# Fitting a helical minibinder to an anti-sigma factor antagonist

The site on this anti-sigma factor antagonist poses a problem of mixed chemistry. Its helices present leucine, valine and alanine beside polar and charged side chains. A binder has to cover the greasy surface while giving the neighbouring polar groups partners to replace the water they lose.

The target sequence: MDRQHIGSAQPARLRVEVRTVDGRSELLIPVGELDHHTAELLRAPLDSALDAGRSRLVVDCSGLGFCDSTGLNVLLGARLRADAAGGGVHLVAMRPAVARVFHITGAEAVFTLHDTLGTALPG

The starting design, a 93-residue minibinder: DDEYYEEEEEERRRRRRRRRESIEDLIDVLKNILKLRGQRAKRNGGNGDKIAKIEKIIEALKVLQKALKNGEDIEEEEKMLEKIIKKVRKLKA

Folding the sequences together gives this model.
């Protein structure tokens, strides 16, 4: 039995799957908790998609269990860059707990929200 | 005992620092939301009253950010932020 300190090495509380949908669209699937400790795990692939010219970003939030203001800033940063490139950020299947931070700030007004992934994907 | 008190005090300092950082992040959120809405308003043919309201709220947020530079007592700044959030939510799309 390994007697290492229990908190010394924990799995990341967020993982992000990335799928290129077409030349302008990218799908990102975060699973877990998006906060100050995990924000870079979503920020980096969002930035990579934008750097590659994919300005239509689809974020499937169905596996996202928590999002604080740091996490919201990641999404807003991506939205600002996408907007400058003529695109946008689509958020899919947001859970009520996550939606609360969006509601408090009014952030839902600047994203395109979908109940299902099918309505968010192009064509 | 002394090590335990030191750890407890350091933990309290970390929590206060995180709270201030969280509030600062929320202010940045609001500024980003307003920037996006301002860009949209300008593209839609320039609703001057809406653009002016957005700029006024952004200025209030900047003032609030400066006020947060003090240490541990940020209750007045939190109350002001709540008022600003209400103004942001009342802005028409």
């Amino acid at each position: 039995m390994d007697r290492q300190h229990i908190g010394s090495a924990q799995p990341a509380r967020l993982r992000v799957e990335v799928r290129t949908v077409d030349g302008r669209s990218e799908l990102l699937i975060p699973v877990g908790e998006l906060d100050h400790h995990t924000a870079e795990l979503l920020r980096a692939p969002l930035d990579s998609a934008l750097d590659a010219g994919r300005s239509r970003l689809v974020v499937d939030c169905s596996g996202l269990g928590f999002c604080d203001s740091t996490g919201l800033n990641v999404l807003l940063g991506a939205r600002l860059r996408a907007d400058a490139a003529g695109g946008g950020v689509h958020l899919v299947a947001m859970r009520p707990a996550v939606a609360r931070v969006f509601h408090i700030t009014g952030a839902e007004a600047v994203f395109t929200l979908h109940d299902t992934l099918g309505t968010a994907l192009p064509g | 005992d002394d090590e335990y008190y030191e750890e407890e005090e350091e933990e309290r300092r970390r929590r206060r620092r995180r709270r201030r950082e969280s509030i600062e992040d929320l202010i940045d959120v609001l500024k980003n939301i307003l920037k996006l809405r301002g860009q949209r308003a300008k593209r839609n043919g320039g609703n001057g009253d809406k653009i002016a309201k957005i700029e006024k709220i952004i200025e209030a947020l900047k003032v609030l950010q400066k006020a947060l530079k003090n240490g541990e007592d940020i209750e007045e700044e939190e109350k002001m932020l709540e008022k600003i959030i209400k103004k942001v939510r009342k802005l028409k799309a």

At the start, the binder's first helix lays V29, I33 and L36 across a target patch that includes L72, L76, L80 and V110. Binder residues D25, N32 and R43 add polar contacts, and the third helix touches target I104.

Each design is made from the best one so far, called the reference, and compared with it. All structures and binding effects here, however plausible, are computed rather than measured.

## 1. D25H/V29F

As a result of D25H/V29F, much of the predicted affinity is lost. In the reference, binder D25 hydrogen bonds to target T70, while V29 sits against target L72, N73, L76 and T105. The variant cannot be placed reliably. Phenylalanine may be too large for the valine's space, though the histidine could also contribute.

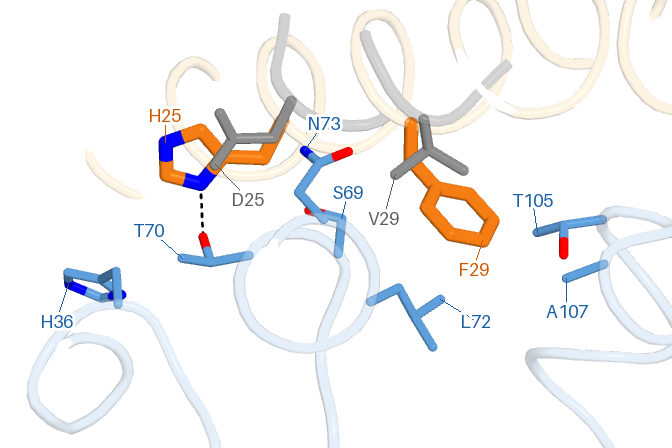
D25H/V29F near target T70, L72, N73 and T105, with old side chains in gray, new ones in orange and target residues in blue. Only one of the repeated predictions is pictured each time, with dashes for its possible hydrogen bonds; the text counts only contacts that most of the models share.

## 2. D25N/L36V

D25N/L36V appears to have no real effect on predicted binding. Asparagine keeps the aspartate's hydrogen bonds to target T70 and N73 but stops touching S69. The shorter valine still meets target R79, L80 and V110, losing D83. This suggests that binder position 25 can do without its charge, but the reference stays.

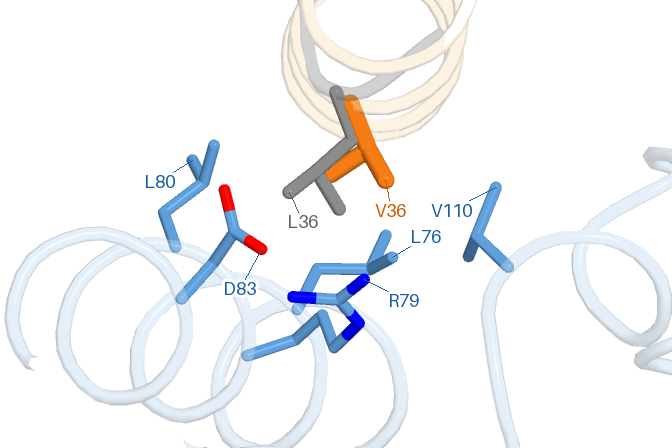
L36V beside target R79, L80, D83 and V110.

## 3. D25N/R89I

Following D25N/R89I, predicted affinity falls far below that of the reference. Binder R89, on the third helix, only grazes target H103 and I104 beforehand, and the variant has no dependable bound structure to explain the drop. Since D25N is tolerated in design 2, R89I is the likelier cause.

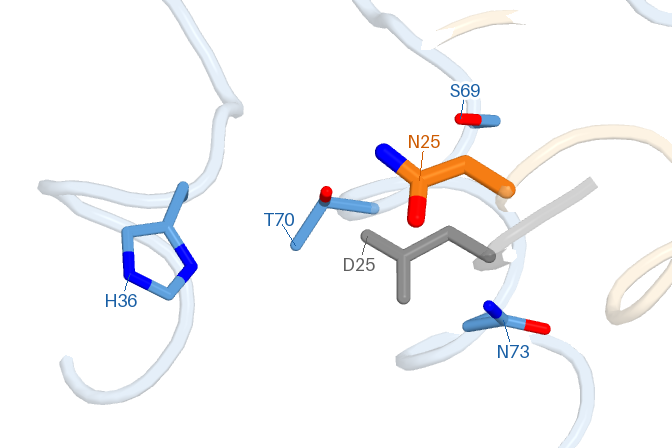
D25N beside target S69, T70 and N73.

## 4. E55A

Predicted binding after E55A: essentially unchanged. Position 55 lies on the binder's second helix, where neither glutamate nor alanine makes lasting contact with the target. Elsewhere, binder L36 loses touch with target D83 at no evident cost. The mutation is not kept.

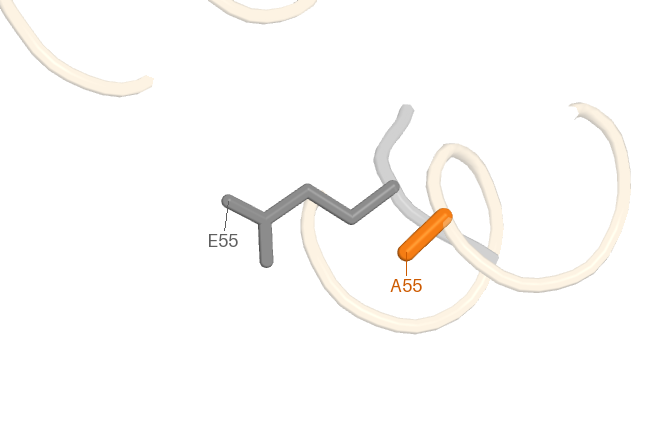
E55A, with no target residue close enough to draw.

## 5. R37Y

As a result of R37Y, a great deal of predicted affinity is gained. On the binder's first helix, tyrosine rests against target V110, as arginine does before it. Elsewhere, binder K92 gains contact with target A109, and binder R40 loses its hydrogen bond to that residue's backbone.

An aromatic ring may cover the nonpolar valine better than a flexible, charged chain, though the contacts alone do not explain so large a gain. R37Y is carried forward in the new reference.

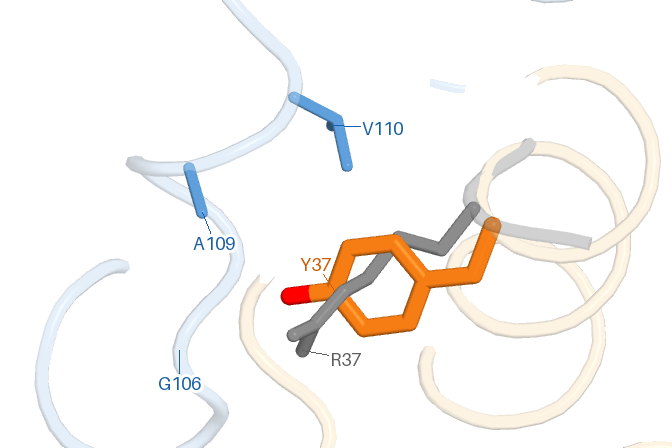
R37Y near target G106, A109 and V110.

## 6. D25E

D25E appears to leave modelled binding where it is. Glutamate preserves the hydrogen bonds to target T70 and N73, and binder V29 picks up target S69. The longer side chain also brings its negative charge near target D68, so small gains and costs may cancel. The reference keeps D25.

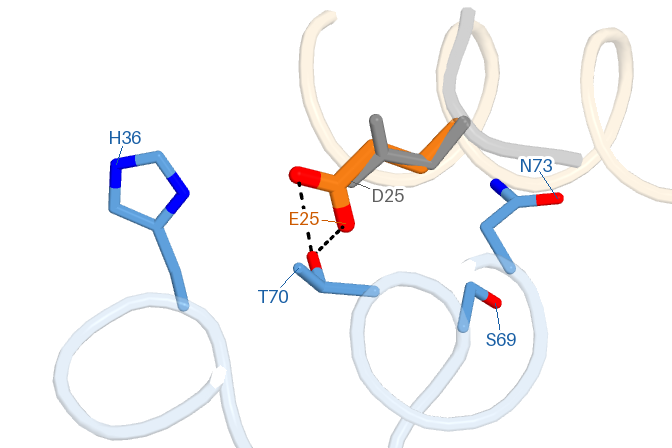
D25E beside target S69, T70 and N73.

## 7. R89Y

Following R89Y, computed affinity decreases steeply against the reference. There, binder R89 donates a hydrogen bond to the backbone of target H103. With tyrosine, no trustworthy bound arrangement emerges. A rigid, neutral ring is plausibly a poor substitute for a flexible cation reaching toward a backbone carbonyl.

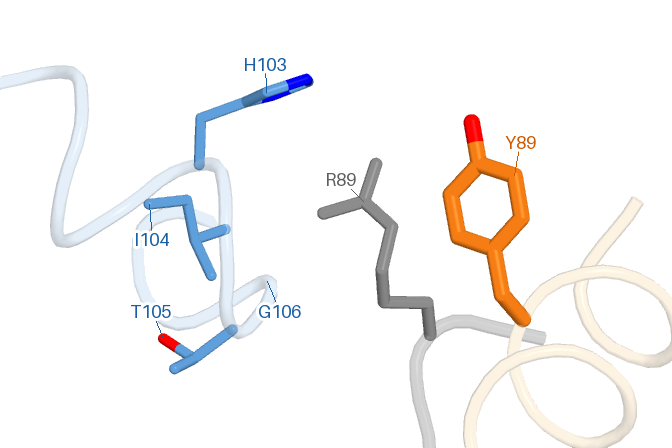
R89Y laid onto the reference pose, near target H103, I104, T105 and G106.

## 8. V29Y/K92M

Predicted binding after V29Y/K92M: greatly reduced. In the reference, binder V29 nestles among target L72, L76 and T105, and binder K92 leans on target A109. The variant's placement is uncertain. Crowding by a ring at position 29 would echo design 1, but the lysine's removal cannot be ruled out as a cause.

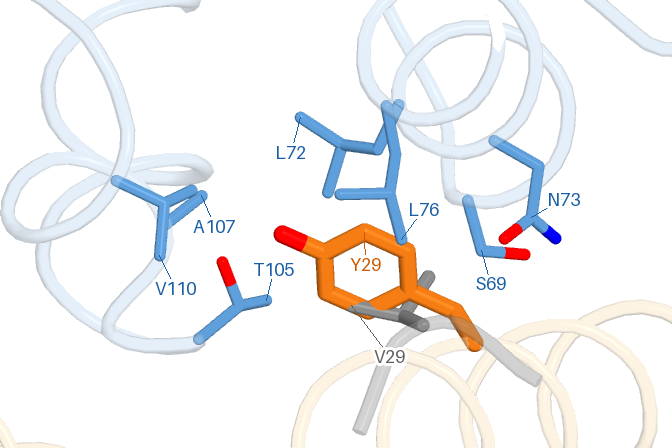
V29Y among target L72, N73, L76 and T105.

## 9. R89H

As a result of R89H, predicted affinity is lost, though less than with tyrosine. The binder's histidine still hydrogen bonds to the target backbone, but at I104 instead of H103. Being shorter and mostly neutral, it probably lacks the reach and charge that suit this helix end.

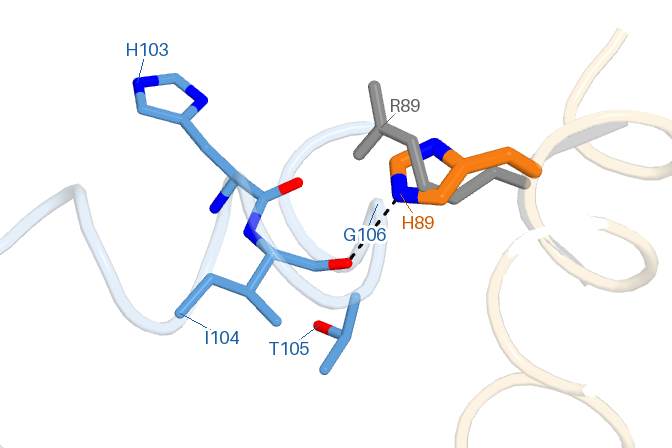
R89H beside target H103, I104, T105 and G106.

## 10. R43P/V88A

R43P/V88A appears to impair predicted binding severely. In the reference, binder R43 forms a salt bridge with target D83, while V88, on the binder's third helix, only brushes target T105. No convincing complex is found for the variant. Proline removes the charge and may distort the first helix, although the smaller alanine could matter too.

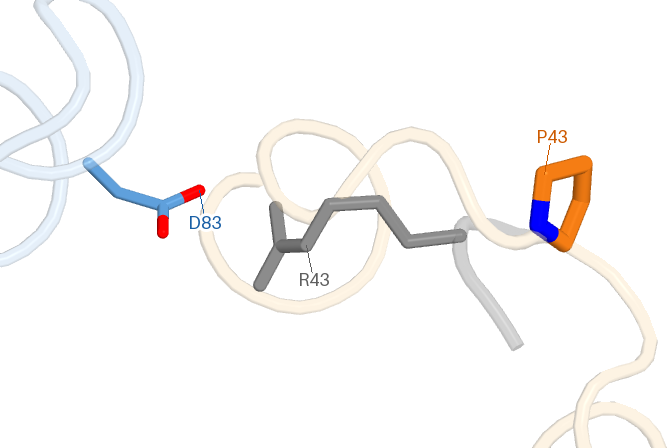
R43P laid onto the reference pose, near target D83.

## 11. I33M/L36A

Expected affinity following I33M/L36A drops far below that of the reference. Methionine keeps the isoleucine's contacts with target L76, T105 and A107 and adds G106. Alanine retains target R79 and V110 but loses L80 and D83. Binder V29 also gains target S69, and binder Q39 hydrogen bonds to target R79.

New contacts are thus no guarantee of improvement. Uncovering target L80 may be costly, as may replacing a branched side chain with a floppier one.

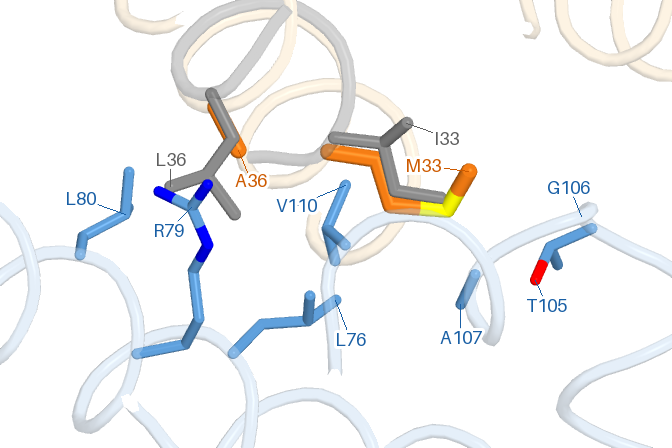
I33M/L36A facing target L76, R79, L80, T105 and V110.

## 12. R43L

Modelled binding after R43L: sharply reduced. The salt bridge to target D83 disappears, and leucine finds no stable partner on the target. Because leucine, unlike proline, is comfortable in a helix, this single mutation points to the charge pair itself as important.

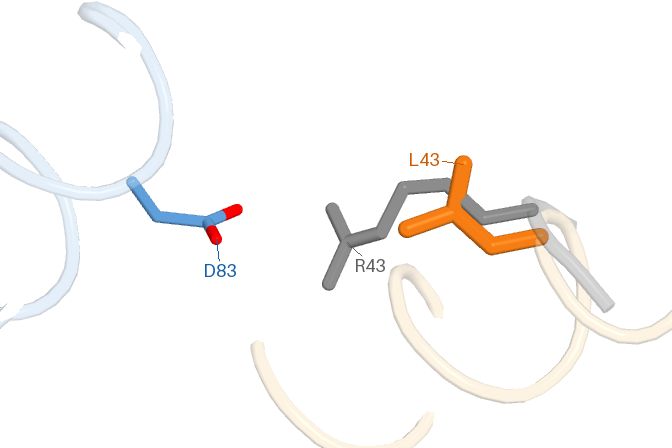
R43L near target D83.

## 13. N32M/N70K

As a result of N32M/N70K, much of the computed affinity is lost. Methionine lies against target L76 and L80 like the asparagine it replaces, but gives up the hydrogen bond to target N73. New contacts from binder V29 to target N73 and from binder R40 to the target's A109 backbone do not compensate. Binder position 70, on the second helix, has no steady target contact either way, making N32M the stronger suspect.

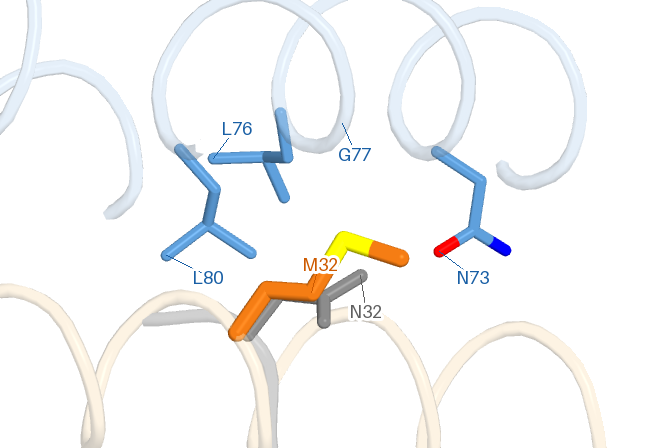
N32M beside target N73, L76, G77 and L80.

## 14. V29F/L36V

V29F/L36V appears to weaken predicted binding drastically. Binder V29 and L36 cover the target's leucines in the reference, whereas the variant has no clear binding position. L36V is tolerated in design 2, and every design with an aromatic residue at binder position 29 fares badly, so the space by target L72 and L76 is probably too tight for a ring.

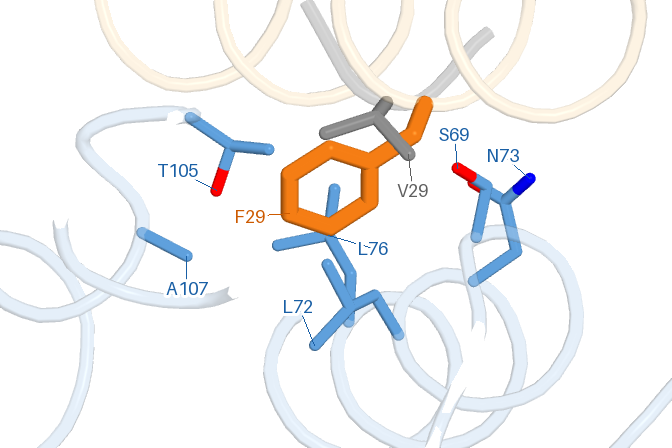
V29F among target L72, N73, L76 and T105.

## 15. D28Q/R89K

Following D28Q/R89K, predicted affinity increases over the reference. On the binder's first helix, D28 scarcely reaches target N73, whereas glutamine settles against it. Lysine keeps the arginine's hydrogen bond to the target's H103 backbone and adds contact with T105 and G106.

Lysine is also long, flexible and positive, unlike the earlier replacements for binder R89. Either mutation could account for the gain, and both join R37Y in the new reference.

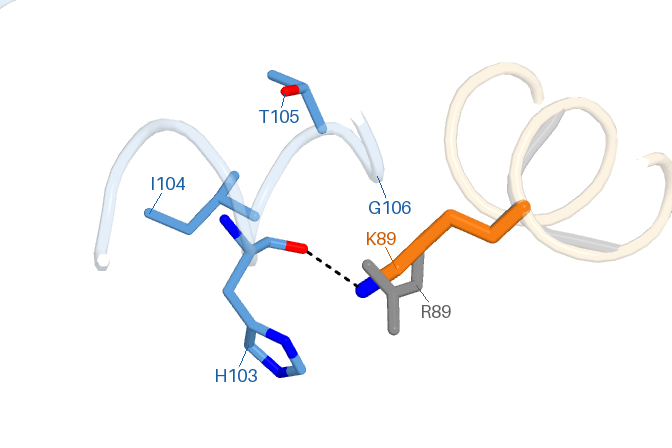
R89K beside target H103, I104, T105 and G106.

## 16. I33E/K92I

Expected binding after I33E/K92I: much reduced. In the reference, binder I33 covers target L76, T105 and A107, and binder K92 now forms a salt bridge with target E108 while touching A109. The variant cannot be positioned with confidence. Burying a carboxylate in a largely nonpolar patch and removing a charge pair are both plausible penalties.

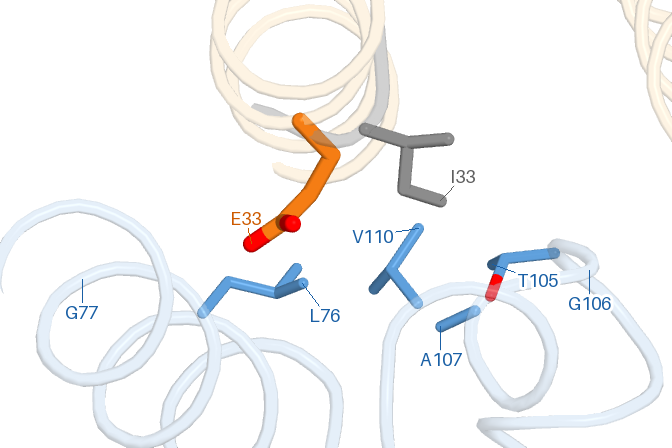
I33E laid onto the reference pose, near target L76, T105, A107 and V110.

## 17. L36I/Q39K

As a result of L36I/Q39K, predicted affinity is neither gained nor lost. Isoleucine, like valine earlier, holds target R79, L80 and V110 and lets go of D83. Binder position 39 stays peripheral, with glutamine skimming target L80 and D83 and lysine skimming only L80. Neither mutation is kept.

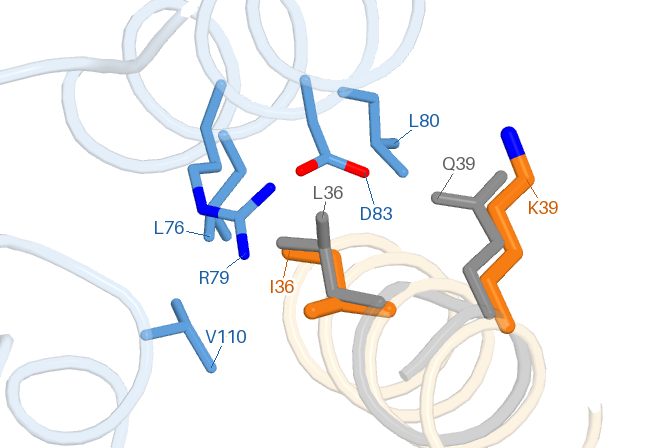
L36I/Q39K near target R79, L80, D83 and V110.

## What this target wants from a binder

The best design overall is design 15, which carries D28Q/R37Y/R89K. It is predicted to bind far better than the start, and its interface is modelled with confidence.

Its sequence: DDEYYEEEEEERRRRRRRRRESIEDLIQVLKNILKLYGQRAKRNGGNGDKIAKIEKIIEALKVLQKALKNGEDIEEEEKMLEKIIKKVKKLKA

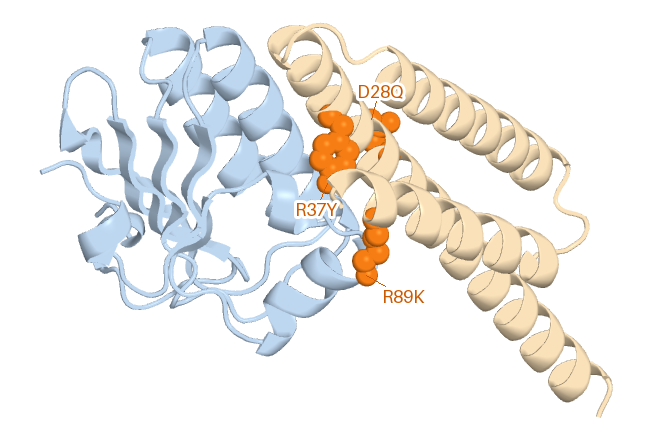
The final complex, with the target in pale blue, the binder in pale orange and the D28Q/R37Y/R89K side chains as orange spheres.

The predictions favor an aliphatic stripe on the binder's first helix: compact valine at 29, isoleucine at 33, and leucine at 36, where isoleucine or valine also seems acceptable. Tyrosine at 37, against target V110, is the one improvement traced to a single mutation.

Around that stripe, they favor matched polar partners. Binder position 25 suits a side chain that hydrogen bonds to target T70, binder Q28 and N32 meet target N73, and binder R43 pairs with target D83. On the third helix, long positive side chains suit position 89, by the target's H103 backbone, and probably 92, near target E108.

The predictions most directly disfavor losing the salt bridge at binder position 43 or placing a ring at 89. Paired mutations also argue, less firmly, against an aromatic residue at 29, losing the hydrogen bond at 32, a negative charge at 33, or trimming 36 to alanine.